# Computed effects of edits to an antibody Fv against a DUF1653 domain-containing protein

Target, a DUF1653 domain-containing protein from Arcobacteraceae: MKEKNLKLYHEYTHYKNLMTYIPINYCKIQKDDIWIDAVIYEADDKSLYVRSTQEFIEKFNLKK

Starting antibody Fv, heavy and light chains, each numbered sequentially: VH: EVQLVESGGGLVQPGGSLRLSCAASGFTVSDYLMHWVRKAPGKGLEWVARIIPEGGSIRYADSVKGRFTISADTSKNTAYLQMNSLRAEDTAVYYCSRGGEYFPGIFAYWGQGTLVTVSS VL: DIQMTQSPSSLSASVGDRVTITCRASQDIDFFLAWYQEKPGKAPKLLIYSADSLESGVPSRFSGSRSGTDFTLTISSLQPEDFATYYCQQYLGFLPTFGQGTKVEIK

Predicted structure:
């Protein structure tokens, strides 16, 4: 549901460290036997990270 | 119907410049990740560059970084590849491609390509 | 960079044969793998995405599978129009990479 507001391949800023990240792909992660919508995102150093789509939307802002 | 038509290829000397165009129809270029991919004679496919026309996200392959510039003109629904300081190893058929709806990183639609020959 | 190692480089086969092509990723790429067909003088065409999902309009004789970092494209009964070069491509991160290609030739 919240993935409708997520723009893949667009730059986002983390609310706390203010660094730039780019969401690349949707995926699923398993938490407590429940599959949760998640997003794979890339940092400036090209490292890849995953977190729930809901958490990404809450903690990252689309860069203007 | 989605269509991509590349143009601007030709024969150019090493060190020269060339601008490729990718005219899109059936979709709006600003809504998608747009790509350039090339195939050199006797070689496989090599990704060259990608752009999100809105948002400004742009990336290049290391082999072309600093020499090639990808851009888009949304009023003409067209993507471009400006190629400077051309080298013999840049000789290839250059394809324009549009990303997928759900997976932007795949090459969902392709043009027929335009040939670039860099020779002295 | 994520390297894609494709095998074989070429193969010869007859119409009706079952053909398999393998692609190995240098790291875990989950299901983020696509397969493309390229014929001489023609643009590449997407066949399979998400490792095993068939693109619309692609004949059902094409299928894909994944076992860890090993991916397989299978043509269950080769047709005359299937003689082409096939490429895998990963799309896990921002930078895509292709396998070197597998040429399928008529025997």
């Amino acid at each position: 549901m919240k993935e409708k507001n997520l723009k893949l391949y667009h730059e986002y800023t983390h609310y706390k460290n203010l660094m730039t990240y780019i969401p690349i792909n949707y995926c699923k992660i398993q938490k407590d036997d429940i599959w949760i919508d998640a997003v794979i995102y890339e940092a400036d150093d090209k490292s890849l990270y995953v977190r729930s789509t809901q958490e990404f939307i809450e903690k990252f802002n689309l860069k203007k | 119907e989605v269509q991509l038509v590349e143009s601007g290829g030709g024969l150019v000397q090493p060190g020269g410049s060339l601008r490729l165009s990718c005219a899109a129809s059936g979709f709006t270029v600003s809504d998608y990740l747009m790509h350039w991919v090339r195939k050199a004679p006797g070689k496989g496919l090599e990704w060259v560059a990608r752009i999100i026309p809105e948002g400004g996200s742009i990336r290049y392959a290391d082999s072309v970084k600093g020499r090639f510039t990808i851009s888009a003109d949304t009023s003409k629904n067209t993507a471009y590849l400006q190629m400077n300081s051309l080298r013999a190893e840049d000789t290839a058929v250059y394809y324009c491609s549009r990303g997928g709806e759900y997976f932007p990183g795949i090459f969902a639609y392709w043009g027929q390509g335009t040939l670039v020959t860099v020779s002295s | 960079d994520i390297q894609m190692t494709q095998s074989p480089s070429s193969l010869s086969a007859s119409v009706g044969d079952r053909v398999t092509i393998t692609c190995r990723a240098s790291q875990d790429i989950d299901f983020f793998l696509a397969w493309y067909q390229e014929k001489p003088g023609k643009a590449p065409k997407l066949l399979i995405y998400s490792a095993d999902s068939l693109e619309s309009g692609v004949p059902s004789r094409f299928s894909g599978s994944r076992s860890g970092t090993d991916f397989t494209l299978t043509i269950s009964s080769l047709q005359p129009e299937d003689f082409a070069t096939y490429y895998c491509q990963q799309y896990l991160g921002f930078l895509p990479t292709f396998g070197q290609g597998t040429k399928v030739e008529i025997k």

All structures and binding effects below are computed estimates, not measurements, and would need experimental confirmation.

1. The thing to know about round 1's edit, heavy tyrosine 102 to leucine, is that it was predicted to leave the interaction with the target about as it was. The current lead was kept. In CDR-H3, Tyr102 had rested against target Tyr26; Leu102 gave that up for a marginal touch on target Leu8. The contacts do not explain why so little changed, though the ring at 102 was evidently not essential to the prediction.

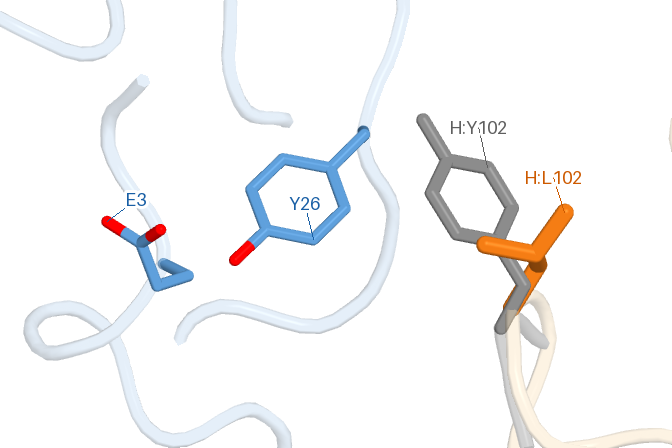
Heavy tyrosine 102 to leucine, with target Glu3 and Tyr26; the old side chain is gray, the new one orange and the target blue. Here and below, any dashes link polar atoms that lie close in one sampled model; only those that persist from model to model count as bonds in the text.

2. Heavy proline 104 to phenylalanine, light phenylalanine 32 to aspartate and light phenylalanine 94 to tyrosine: a far worse binder, by prediction, so the lead stood. In the lead, Pro104 (CDR-H3) lay against target Leu8 and Tyr9, Phe32 (CDR-L1) against Asn25 and Ile40, and Phe94 (CDR-L3) against Tyr9, Ile22 and Ile24. The edited complex could not be placed reliably, so its contacts cannot be read. A charged aspartate probably suited the partly greasy site of Phe32 poorly, but the edits were not separated.

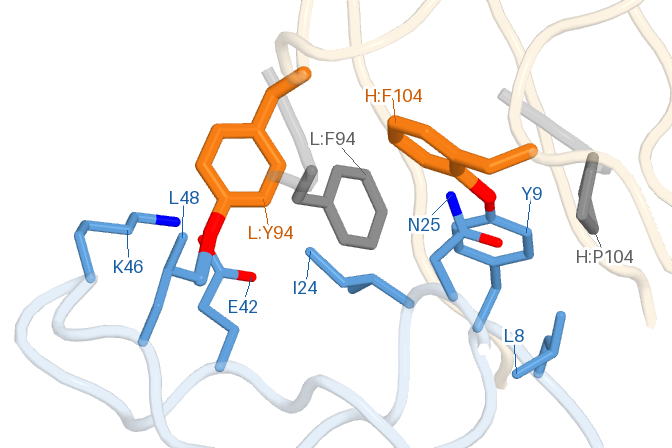
Light phenylalanine 94 to tyrosine and heavy proline 104 to phenylalanine, near target Leu8, Tyr9, Ile24 and Asn25.

3. Note on heavy valine 29 to isoleucine, light phenylalanine 32 to tyrosine and light leucine 92 to lysine: together they were predicted to weaken affinity for the target greatly, and were dropped. Val29 (CDR-H1) had no steady target contact. Phe32 covered target Asn25 and Ile40, while Leu92 (CDR-L3) held Asn25 through its backbone and met Leu48 with its side chain. The model gave no dependable position for the variant. Lysine's charge may have fitted badly beside Leu48, though any of the three edits could be responsible.

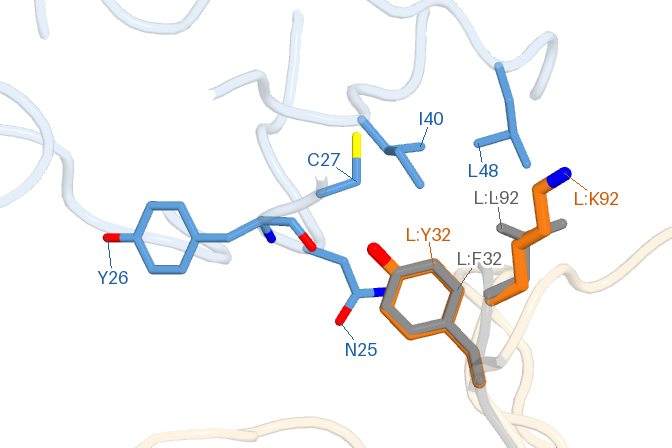
Light leucine 92 to lysine and light phenylalanine 32 to tyrosine, superimposed on the earlier pose, near target Asn25, Ile40 and Leu48.

4. If the lead was edited by heavy leucine 33 to tyrosine, heavy glycine 105 to phenylalanine and light phenylalanine 94 to isoleucine, it was expected to bind the target far less strongly. The lead was retained. Leu33 (CDR-H1) had packed against target Tyr9, Gly105 (CDR-H3) had just grazed the same residue, and Phe94 had covered Tyr9, Ile22 and Ile24. No trustworthy pose emerged for the variant. The large ring replacing Gly105 may have crowded Tyr9, but the share of each edit is unknown.

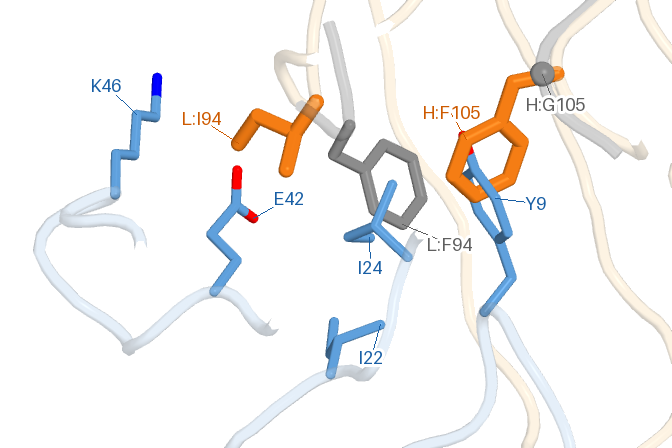
Light phenylalanine 94 to isoleucine and heavy glycine 105 to phenylalanine, superimposed on the earlier pose, near target Tyr9, Ile22 and Ile24.

5. With heavy phenylalanine 103 to leucine, light tyrosine 91 to aspartate and light phenylalanine 94 to tyrosine installed, the binder was predicted to prove far inferior, and the lead did not change. Here the contacts could be followed. Asp91 kept the backbone hydrogen bond to target Asn25 that Tyr91 had made. Leu103 still brushed Asn25 but no longer Tyr26. Tyr94 left Tyr9, Ile22 and Ile24 for Glu42 and Lys46. Losing that nonpolar contact at 94 probably contributed, though the edits came as a group.

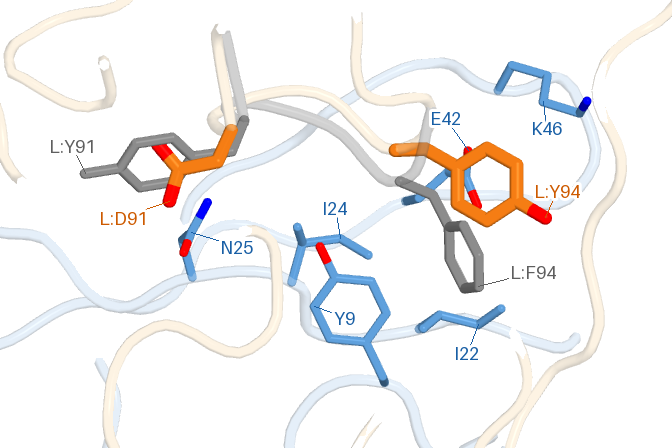
Light phenylalanine 94 to tyrosine and light tyrosine 91 to aspartate, near target Tyr9, Asn25, Glu42 and Lys46.

6. Variant heavy glycine 105 to isoleucine, made alone: predicted target affinity versus the current lead was far lower. The lead stayed in place. Gly105, in CDR-H3, had made only slight contact with target Tyr9, and the edited complex had no reliable pose. Because this was the only edit, the loss belongs to it. The likely reason is size: isoleucine puts a bulky side chain where glycine has none.

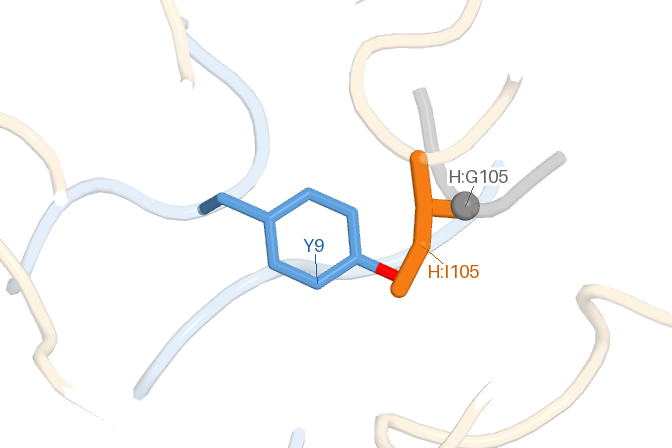
Heavy glycine 105 to isoleucine, near target Tyr9.

7. The thing to know about heavy leucine 33 to proline, heavy glycine 55 to valine and light phenylalanine 31 to glycine is that, combined, they were predicted to weaken the interaction with the target severely. None was carried forward. Leu33 had packed on target Tyr9; Gly55 (CDR-H2) had lightly touched His10, and Phe31 (CDR-L1) Tyr26. The variant's placement was too uncertain to show new contacts. Added bulk at 55 may have disturbed the fit near His10, but this round cannot isolate it.

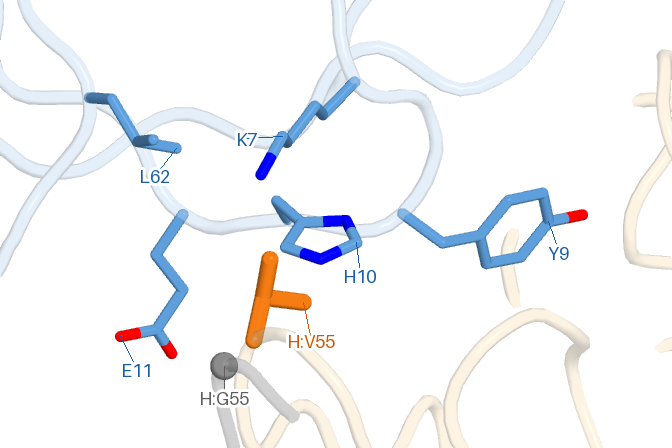
Heavy glycine 55 to valine, superimposed on the earlier pose, near target Tyr9 and His10.

8. Heavy glycine 55 to asparagine, light tyrosine 91 to tryptophan and light leucine 95 to methionine: a much worse binder, as modelled, leaving the lead as it was. Gly55 had sat at the edge of target His10, Tyr91 had bonded to Asn25 through its backbone, and Leu95 (CDR-L3) had made minor contact with Lys46. None of these could be traced in the variant, which lacked a settled pose. Tryptophan's extra size at 91 is one possible cause among three edits.

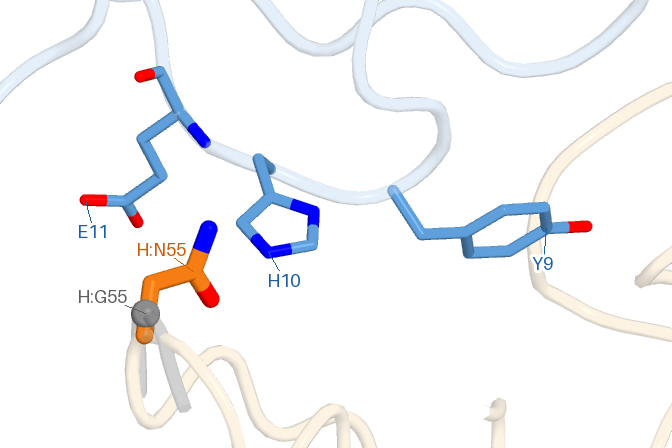
Heavy glycine 55 to asparagine, superimposed on the earlier pose, near target Tyr9 and His10.

9. Note on heavy leucine 33 to tyrosine, heavy serine 57 to methionine and light phenylalanine 31 to valine: the set was predicted to weaken affinity for the target by a wide margin. The lead was unchanged. Leu33 had lain on target Tyr9, the side chain of Ser57 (CDR-H2) had hydrogen-bonded to Tyr9's backbone, and Phe31 had skimmed Tyr26. The new arrangement was not confidently modelled. Tyrosine may have been too large for Leu33's place, but the blame cannot be divided.

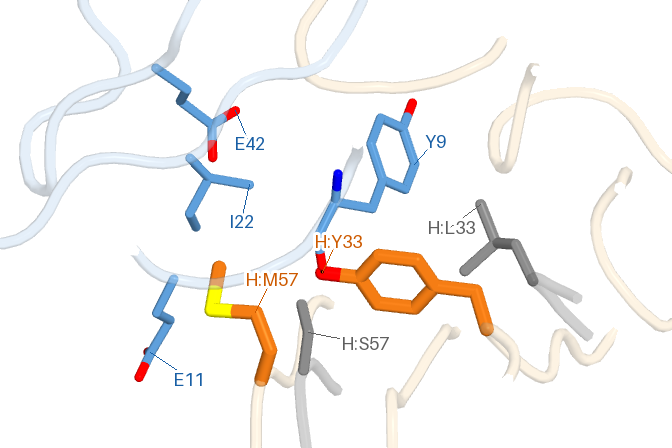
Heavy serine 57 to methionine and heavy leucine 33 to tyrosine, near target Tyr9, Ile22 and Glu42.

10. If the lead was edited by heavy isoleucine 52 to asparagine, heavy proline 104 to isoleucine and light tyrosine 91 to threonine, it was expected to bind far less strongly, so it went forward unedited. Ile52 (CDR-H2) had packed on target Tyr9 and His10, Pro104 on Leu8 and Tyr9, and Tyr91 had its backbone bond to Asn25. The variant could not be docked with confidence. Polar asparagine was probably a poor substitute for Ile52's greasy contact, with the other two edits equally open to suspicion.

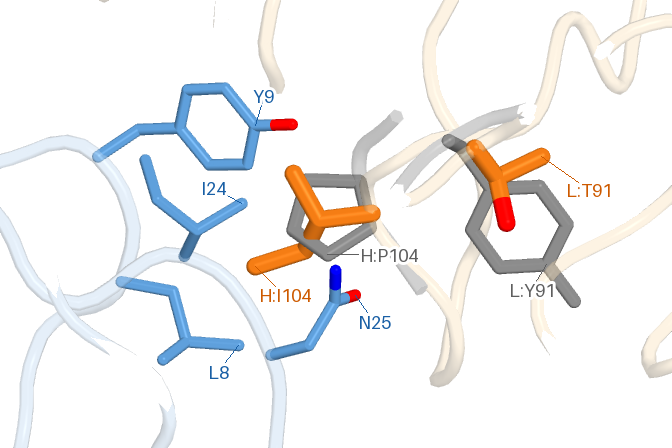
Heavy proline 104 to isoleucine and light tyrosine 91 to threonine, superimposed on the earlier pose, near target Leu8, Tyr9 and Asn25.

11. With light tyrosine 91 to phenylalanine, light leucine 92 to isoleucine and light phenylalanine 94 to methionine installed, the binder was predicted to prove superior, and it became the current lead. Phe91 and Ile92 both kept their backbone hydrogen bonds to target Asn25. The side chain at 92 moved from Leu48 to Ile40. Met94 held Tyr9, Ile22 and Ile24 and added Glu42. Keeping nonpolar side chains across this patch may have helped, but the gain belongs to the trio.

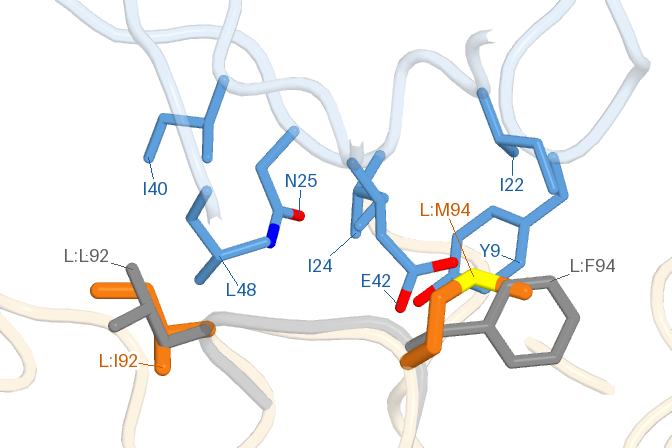
Light phenylalanine 94 to methionine and light leucine 92 to isoleucine, near target Tyr9, Ile40, Glu42 and Leu48.

12. Variant heavy serine 57 to aspartate, heavy phenylalanine 103 to serine and light methionine 94 to alanine: predicted target affinity versus the new lead was lower, and the lead held. Asp57 lost both of Ser57's hydrogen bonds to target Tyr9 and rested on Ile22 instead. Ser103 lost a faint touch on Asn25, and unedited heavy Tyr102 came away from Tyr26. Ala94 kept only traces of contact with Tyr9, Ile24 and Glu42, probably because it is so short. The three effects remain entangled.

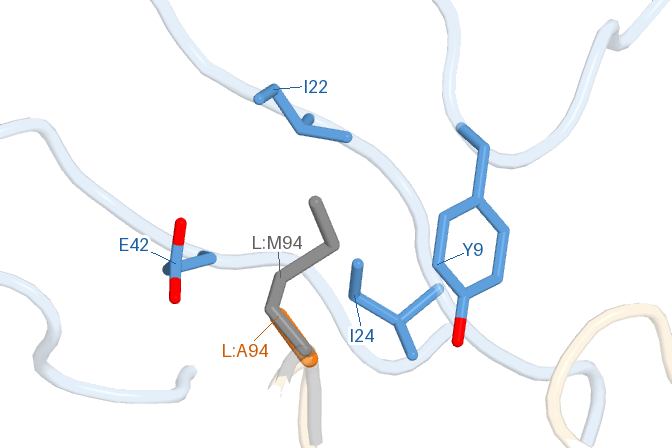
Light methionine 94 to alanine, near target Tyr9, Ile22, Ile24 and Glu42.

13. The thing to know about heavy glycine 56 to asparagine, a lone edit, is that it was predicted to weaken the interaction with the target. The lead was kept. Gly56 (CDR-H2) had lightly touched target Tyr9 and His10, and Asn56 had no lasting contact. Nearby, heavy Glu54 gained a salt bridge with target Lys7, but heavy Ser57 lost its backbone-to-backbone hydrogen bond with Tyr9. The new charge pair apparently did not make up for the losses.

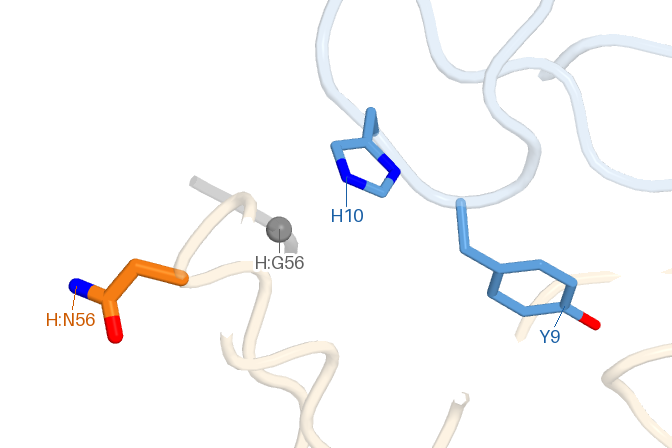
Heavy glycine 56 to asparagine, near target Tyr9 and His10.

14. Heavy arginine 50 to histidine, also alone: a better binder, by prediction, and the new current lead. Residue 50 (CDR-H2) packed on target Tyr9 both before and after. Heavy Ser57 shifted too, trading its side-chain hydrogen bond to Tyr9's backbone for packing against that residue. Histidine's smaller, aromatic side chain may suit Tyr9 better than arginine's long, charged one.

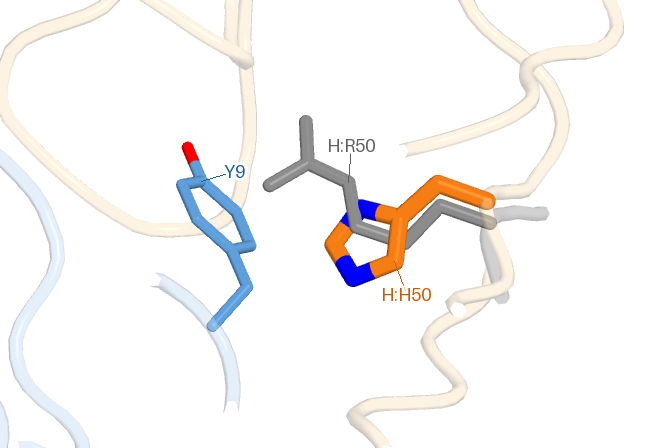
Heavy arginine 50 to histidine, near target Tyr9.

15. Note on heavy glycine 105 to aspartate, light phenylalanine 31 to tryptophan and light phenylalanine 91 to leucine: together they were predicted to weaken affinity for the target drastically, and the lead survived. Gly105 had brushed target Tyr9, Phe31 had brushed Tyr26, and Phe91 had held Asn25 through its backbone. The variant had no dependable pose. Aspartate's added size and charge at 105 may have been harmful, but the other edits could also have contributed.

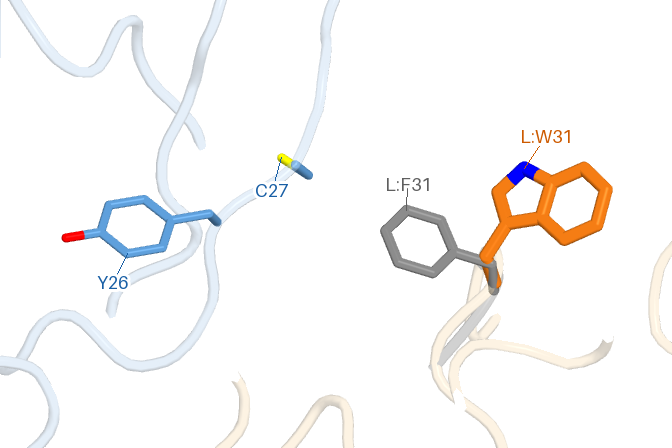
Light phenylalanine 31 to tryptophan, superimposed on the earlier pose, near target Tyr26 and Cys27.

The overall best was therefore the lead from round 14, carrying heavy His50 and light Phe91, Ile92 and Met94, and predicted to bind far better than the start: VH: EVQLVESGGGLVQPGGSLRLSCAASGFTVSDYLMHWVRKAPGKGLEWVAHIIPEGGSIRYADSVKGRFTISADTSKNTAYLQMNSLRAEDTAVYYCSRGGEYFPGIFAYWGQGTLVTVSS VL: DIQMTQSPSSLSASVGDRVTITCRASQDIDFFLAWYQEKPGKAPKLLIYSADSLESGVPSRFSGSRSGTDFTLTISSLQPEDFATYYCQQFIGMLPTFGQGTKVEIK

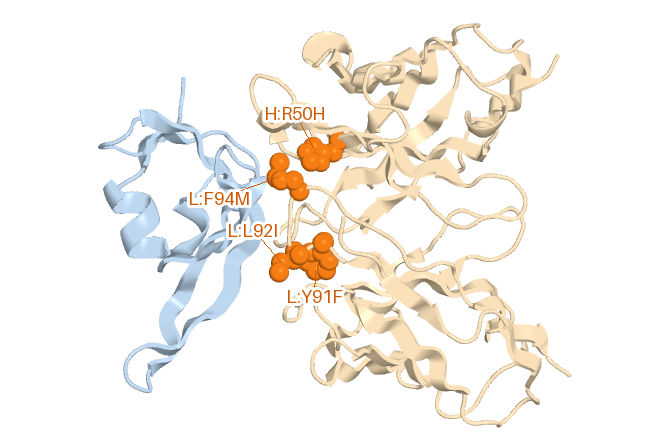
The whole final complex, target pale blue and binder pale orange, with side chains that differ from the start as orange spheres.

What this target wants, as far as the predictions go, is a mostly nonpolar surface around its Tyr9. Heavy Leu33, Ile52 and Pro104 supply it, and every set that replaced one of them fared far worse, though never in isolation. Heavy 50 favors histidine over arginine, on the evidence of a single edit. Light 94 needs a nonpolar side chain with reach: methionine came with a gain, while tyrosine, isoleucine and alanine appeared only in losing sets. Light 92 favors isoleucine over leucine within the same winning trio, and lysine there came with a loss. Light Phe91 and Ile92 also hold target Asn25 through their backbones, a bond that survived several side chains, so it is not enough by itself. Light Phe32 covers Asn25, Cys27 and Ile40, and heavy Arg59 pairs with Glu42 despite nearby Lys46. The clearest warnings come from lone edits: keep glycine at heavy 105 and 56. Heavy 102 looks more tolerant, since leucine ranked about level with tyrosine.